# Mutating a minibinder against HrpB1_HrpK

The target is the type III secretion protein HrpB1_HrpK from Burkholderiales.

Target sequence: MNVAAQYGLPLSPAPLPAQPQRSSAAYQVELVRRLVSTMMVGQMHAQFDDVAYLFRTLSTMLGDNRHLRITLALASAIGGETQPARELLTEGMDDWPGAESAKISVALALKIAGDPEWIRLCEETLAVSNDGDARRFARQLLDQADSRT

Starting sequence of the 80-residue minibinder: MSKKLKNLSPEEIADVVEERISDEELDKQVDKASPEDVKRNLDILQFIFSNLGLPPPEEDDESDNKGDKLFKKLKKKYKK

Structure prediction before any mutation:
Amino acid sequence: MNVAAQYGLPLSPAPLPAQPQRSSAAYQVELVRRLVSTMMVGQMHAQFDDVAYLFRTLSTMLGDNRHLRITLALASAIGGETQPARELLTEGMDDWPGAESAKISVALALKIAGDPEWIRLCEETLAVSNDGDARRFARQLLDQADSRT
Amino acid sequence: MSKKLKNLSPEEIADVVEERISDEELDKQVDKASPEDVKRNLDILQFIFSNLGLPPPEEDDESDNKGDKLFKKLKKKYKK
């Protein structure tokens, strides 16, 4: 039995092709990717009011802004700004999914901006964390710093 | 001239924001970057996309988006 008869639909002589069709999810992923790219460039060029609009828009589309805050922290750090990274640390990240790895992503932002607090964050993770991925990430950051001497 | 972002679609918001950054500003950013900065910035951008579960910009993408342009310009300079 062909599928068209099951649904009572007339079909063209060539049924809907097996080619991939754009879904709402796929379109949304591409739109999110482009908005993130634009937000990062806007942040690097100090377009902060526009970035705030993009951030709110993306937060609504994704339903969660935690990874976007890391994104802004990293983009800001390229320009030497530590405030977004420090706000995450001050608010606390303990209730985040993957919180320990997320803290090392913030440490990376501090490292990029030249703020030595990234060292303390990495060493604390190596001392107390049971998250193997976070420990591996922290070790990598510390090893990079040692190799530059 | 400032353009209101109120009532714009997400795609229109992106267009407005990128209009405020000229292609010349992007070229200056890329041209002044040291080889170490180019590598670092590419690694960070790729990390950001990976952390968000997003694909990076593709070279055959015909978008005029300034963020995609920056990533492609950095990638081209890195290969040199």

Every structure and binding outcome here is a computed prediction, not a measurement.

## Trial 1: V17W

Binder V17, in helix 1, rests against target T38, D50 and L54. What happens when this small side chain becomes a tryptophan?

Computed binding stays about level, and the starting design remains the parent sequence. W17 leaves L54 but keeps T38, reaches target V41, G42 and Q47, and hydrogen bonds to D50. The ring seems to find room, with its gains perhaps offsetting its losses.

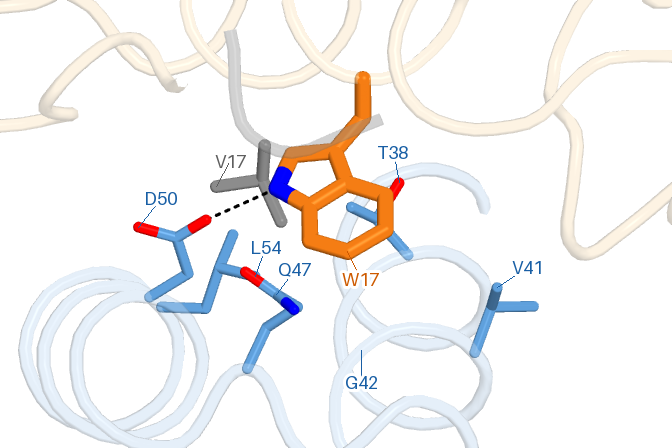
V17W among target T38, V41, D50 and L54, with the old side chain in gray, the new one in orange and target residues in blue. Only one of the repeated predictions is pictured each time, with dashes for its possible hydrogen bonds; the text follows the consensus of the predictions, so the two can differ.

## Trial 2: I48W

In helix 3, binder I48 touches target M40, T71 and L74. How does tryptophan fare here?

The mutation is predicted to weaken binding and is dropped. W48 adds target V36 and S37 and a hydrogen bond to T71, but loses L74, while binder N41 separates from target I78. A broad, rigid ring probably fits this site poorly despite its new contacts.

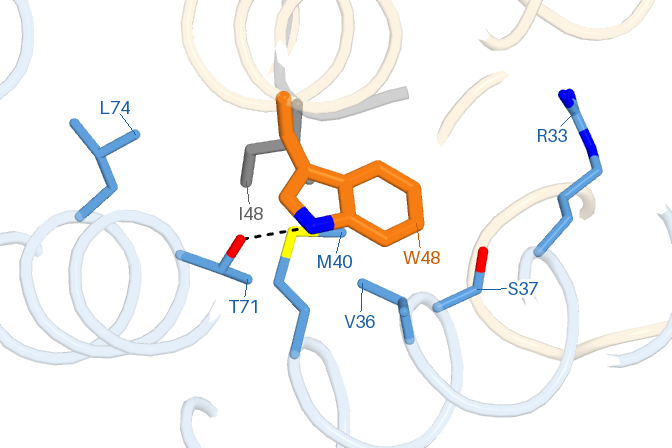
I48W with target V36, S37, M40, T71 and L74.

## Trial 3: E11D

Binder E11, in helix 1, lies against target L31. Does it matter if the side chain shortens to aspartate and keeps its charge?

The predicted effect is neutral, so E11 stays. D11 gives up L31 for a hydrogen bond to target Y27 and a salt bridge to target R34. These polar contacts may be worth about as much as the packing they replace.

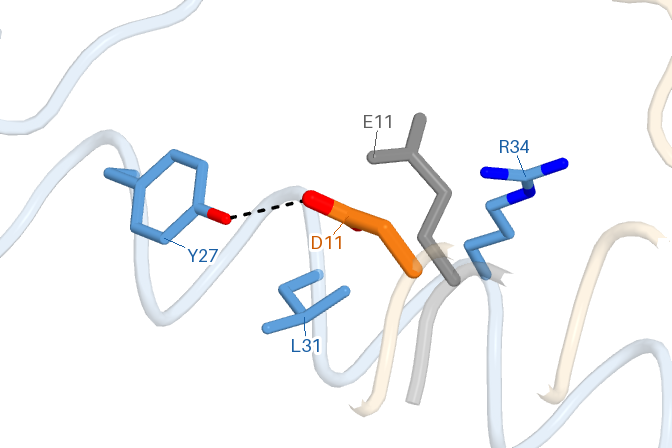
E11D beside target Y27, L31 and R34.

## Trial 4: I21V

From the loop after helix 1, binder I21 meets target V41, H45 and Q47. What comes of trimming it to valine?

Computed binding is about the same, and the parent sequence stands. V21 retains only H45, though contacts appear elsewhere, including binder L52 with target L68. Either the extra reach of isoleucine matters little, or those gains compensate.

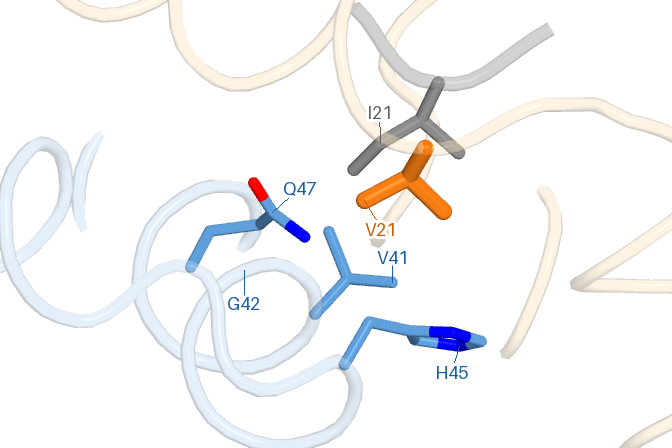
I21V near target V41, H45 and Q47.

## Trial 5: L52S

Binder L52, in helix 3, sits against target V36 and H67. What does a small, polar serine do in its place?

Computed binding goes down, and leucine is retained. S52 makes no lasting contact with the target. Serine is probably too short to cover the surface that leucine shields from water, and its hydroxyl finds no steady partner there.

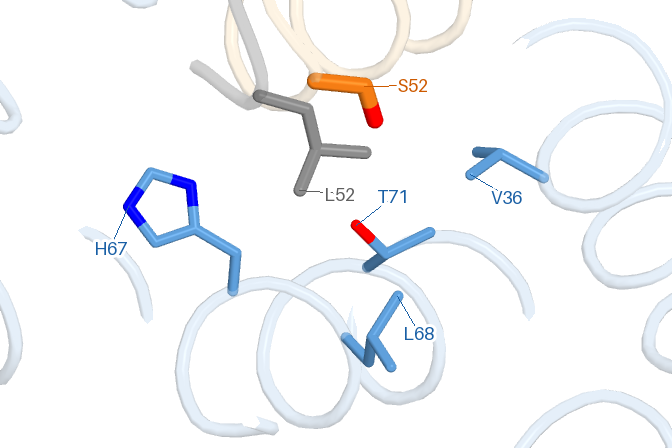
L52S with target V36, H67, L68 and T71.

## Trial 6: D68Y

In helix 4, binder D68 forms a salt bridge with target R33 and a hydrogen bond with target S37. What follows when tyrosine replaces the charge with a ring?

Predicted binding hardly changes, and the mutation is left behind. Y68 lies against the same residues and hydrogen bonds to R33. Arginine offers both polar groups and a surface for packing, which may be why either side chain serves.

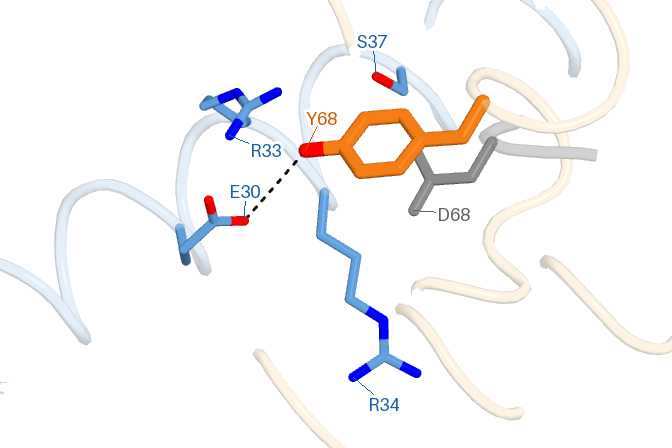
D68Y beside target R33, R34 and S37.

## Trial 7: N7G

Binder N7, in the loop before helix 1, has no stable contact with the target. Does changing it to glycine make a difference?

The predicted effect is positive, and N7G enters the parent sequence. G7 makes no stable contact either. Elsewhere, binder F47 gains target L108 and binder I21 loses target Q47, but the contacts do not really explain the result. Glycine allows backbone angles that are difficult for other residues, so it might relax the loop.

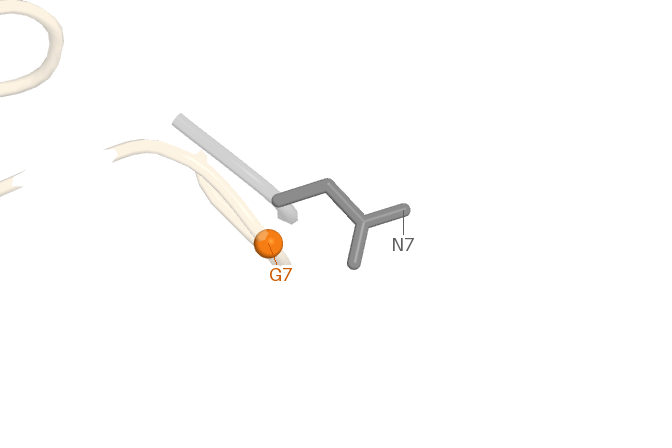
N7G, with no target residue near enough to be drawn.

## Trial 8: F47G

The ring of binder F47, in helix 3, nestles among target L74, S105, L108 and F137. What does glycine do at this position?

It is predicted to weaken binding, so F47 stays. G47 has no steady hold on the target, and new contacts elsewhere, such as binder R40 with target I112, do not make up for it. The likely cost is the vacated hydrophobic patch, and glycine may also destabilize the helix.

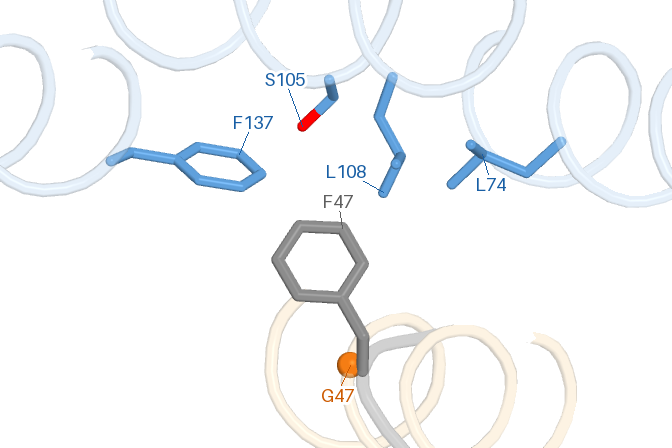
F47G among target L74, S105, L108 and F137.

## Trial 9: I21Y

In the current parent sequence, binder loop residue I21 leans on target V41. How does the interface respond to a tyrosine there?

Computed binding goes down, and the mutation is discarded. Y21 touches target V41, G42, H45 and Q47 and hydrogen bonds to D50, while binder L5 loses D50 and binder F49 loses target M40. The contacts give no clear cause. Since valine is tolerated here, accommodating the larger ring may cost more than it returns.

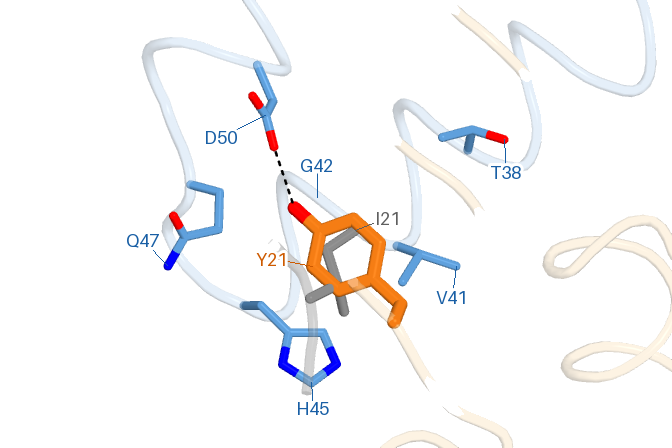
I21Y with target V41, G42, H45, Q47 and D50.

## Trial 10: L52A

Binder L52 still contacts target V36 and H67. What about alanine, which is small, nonpolar and comfortable in a helix?

The predicted effect is strongly negative, and the parent sequence keeps leucine. A52 only grazes H67, binder F49 loses target R33, and binder L54 loses target V32. Taken with serine, this suggests that the trouble is missing bulk more than polarity.

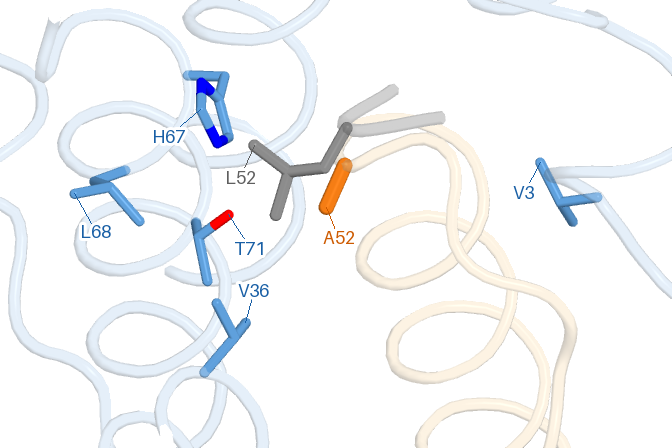
L52A near target V3, V36, H67 and L68.

## Trial 11: I44V

Binder I44, in helix 3, meets a hydrophobic cluster of target L74, I78 and I112. What changes with valine, one carbon smaller?

Computed binding holds roughly steady, and I44 remains. V44 keeps L74 and I112 but loses I78, while binder R40 picks up I112. Valine branches next to the backbone just as isoleucine does, which may preserve enough of the fit.

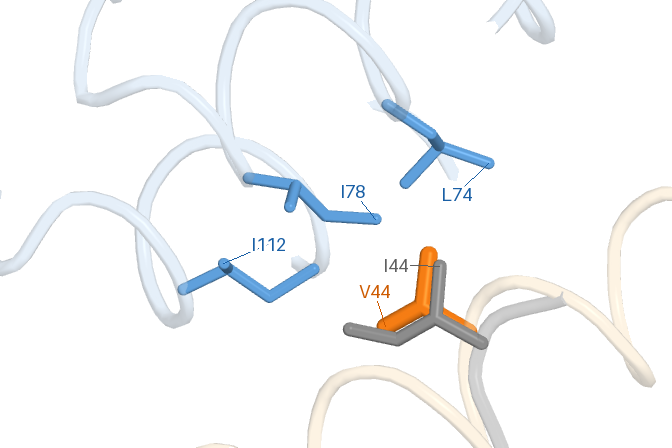
I44V against target L74, I78 and I112.

## Trial 12: L70I

In helix 4, binder L70 rests on target V41 and M44. Does rearranging the same atoms into isoleucine matter?

The mutation is predicted to weaken binding and is not kept. I70 only brushes those residues. Moving the branch toward the backbone probably withdraws hydrophobic bulk from where the target meets it.

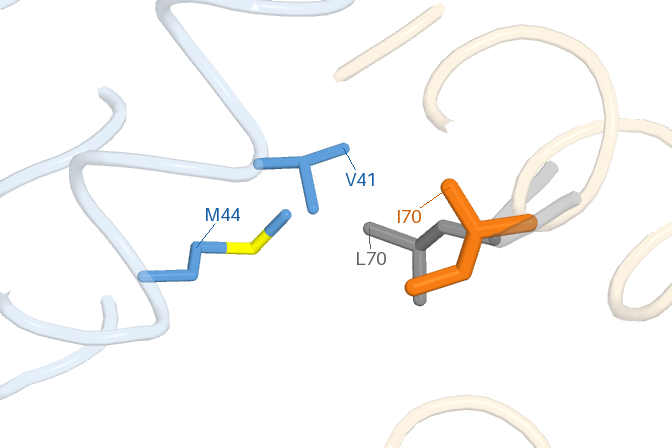
L70I beside target V41 and M44.

## Trial 13: L26F

Binder L26, in helix 2, makes only glancing contact with target V41 and H45. What happens with the longer reach of phenylalanine?

The predicted effect is negative, so L26 stays. F26 settles against V41, and binder I13 gains target Y53, leaving the decline unexplained by the contacts. One possibility is that the ring strains the binder's own packing.

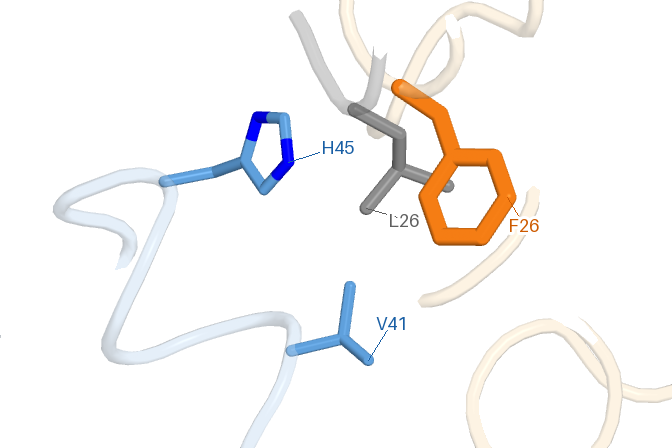
L26F near target V41 and H45.

## Trial 14: F47Y

Binder F47 is surrounded by target L74, S105, L108 and F137. What is the effect of adding a hydroxyl to make tyrosine?

Predicted binding is essentially unchanged, and the parent sequence keeps F47. Y47 holds on to L74, S105 and F137 and hydrogen bonds to S105, but loses L108. Set beside glycine, this suggests that the ring does most of the work and the hydroxyl brings no net benefit.

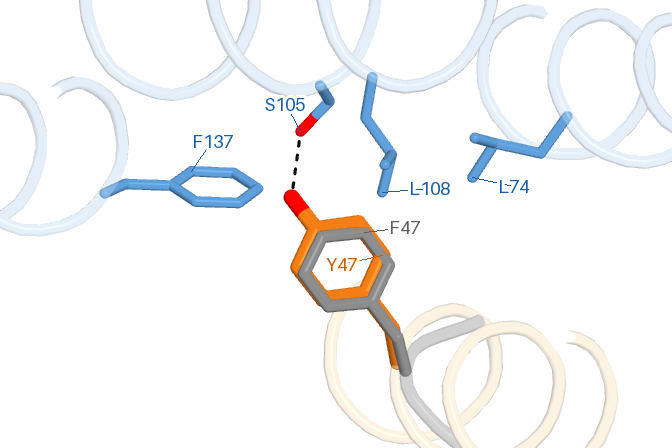
F47Y among target L74, S105, L108 and F137.

## Trial 15: I44L

Binder I44 lies against target L74, I78 and I112. How does its isomer leucine compare?

Computed binding goes down, and the mutation is set aside. L44 touches the very same residues, so the identity of its partners cannot explain the drop. With valine tolerated and leucine disfavored, the site may prefer branching at the beta carbon, next to the backbone.

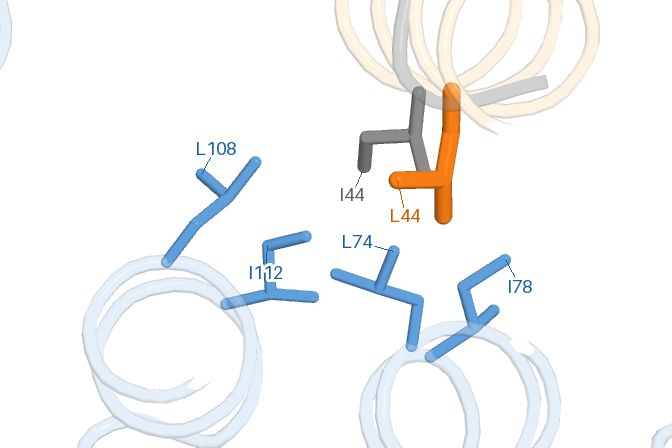
I44L with target L74, I78, L108 and I112.

## Trial 16: V17L

Back in helix 1, binder V17 contacts target T38, D50 and L54. What should we expect from leucine, between valine and tryptophan in size?

The predicted effect is negative, and V17 is retained. L17 keeps D50 and L54 but loses T38. Binder E18 also loses its hydrogen bond to T38, and binder A14 parts from target R34. Size alone is an unlikely cause, given the tolerance for tryptophan. Valine and tryptophan both touch T38, which may be the difference.

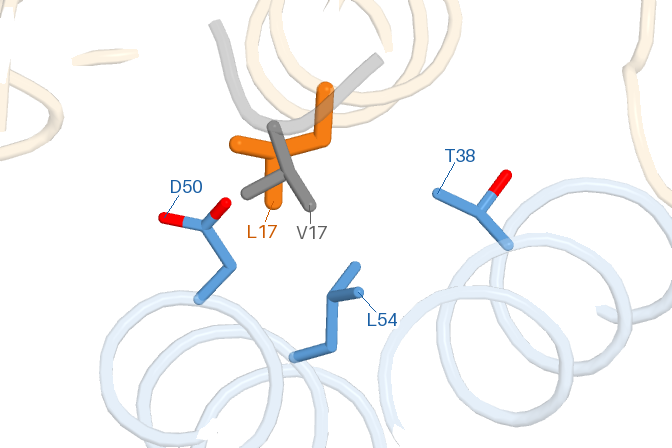
V17L beside target T38, D50 and L54.

## Trial 17: I48M

Binder I48, in helix 3, sits against target M40, T71 and L74. What does an unbranched methionine make of this site?

Computed binding goes up, and I48M joins N7G in the parent sequence. M48 leaves M40, keeps T71 and L74, and reaches target V36 and A75. Elsewhere, binder I13 gains target Y53 and T57, and binder R40 gains target I112, although some other contacts lapse. The flexible chain probably threads between the target's helices in a way that tryptophan, which loses L74, cannot.

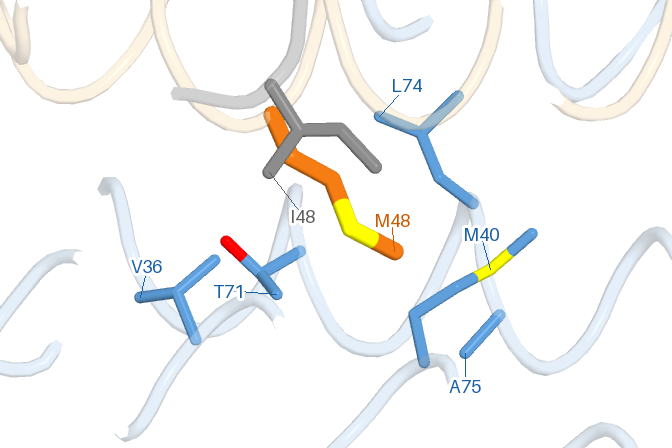
I48M among target V36, M40, T71, L74 and A75.

## Trial 18: A14Y

Binder A14, in helix 1, touches target R34. What happens when its methyl group grows into a tyrosine side chain?

The mutation is predicted to weaken binding and is not carried forward. Y14 contacts target R34, L35 and T38, but the binder shifts on the target. Binder E18 gains T38, while binder E11 loses its packing against target Y27 and binder I13 loses target Y53 and T57. The ring seems to make room for itself by displacing the helix.

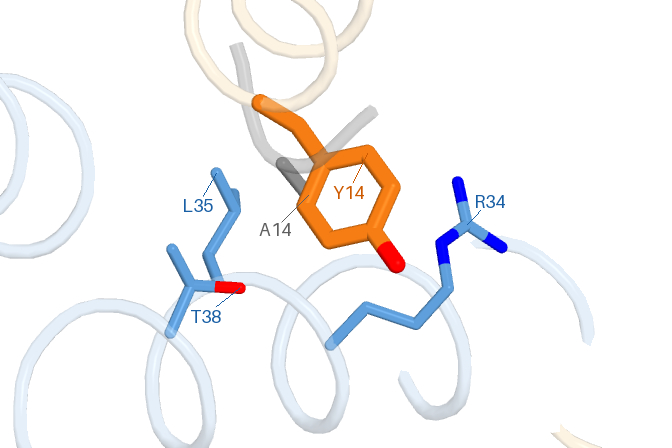
A14Y with target R34, L35 and T38.

## The design with N7G and I48M

The best design carries N7G and I48M. Its computed binding is far stronger than that of the starting design, and its interface is predicted with confidence.

Final sequence: MSKKLKGLSPEEIADVVEERISDEELDKQVDKASPEDVKRNLDILQFMFSNLGLPPPEEDDESDNKGDKLFKKLKKKYKK

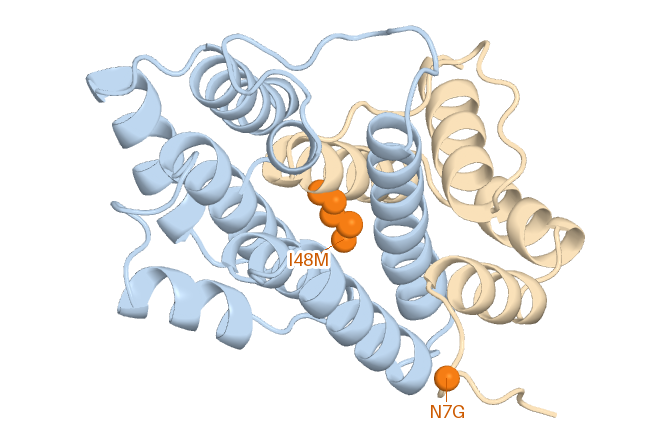
The whole final complex, with the target in pale blue, the binder in pale orange and the mutations N7G and I48M as orange spheres.

What, then, does this target want from a binder? The predictions favor a well-fitted hydrophobic face on binder helix 3. Position 47 suits an aromatic ring, phenylalanine or tyrosine, near target S105 and F137. Position 48 does best with flexible methionine among target V36, T71, L74 and A75. Position 52 favors the bulk of leucine beside target H67, and position 44 a beta-branched isoleucine or valine near target I112.

Beyond that helix, the predictions favor leucine at binder position 70 against target M44, a residue at 17 that keeps contact with target T38, alanine at 14, isoleucine or valine at 21, and glycine in the loop at 7. In the final model, acidic binder residues pair with target R33 and R34, and binder R20 with target D50, though the mutations tried at 11 and 68 suggest some freedom among the polar contacts.

The predictions argue against shrinking binder position 47 or 52 to a tiny residue, and against the large rings tried at 14, 21, 26 and 48. They also disfavor leucine at 17 or 44 and isoleucine at 70, conservative as those mutations look. Across these trials, the shape of a side chain appears to matter more to predicted binding than how many target residues it reaches.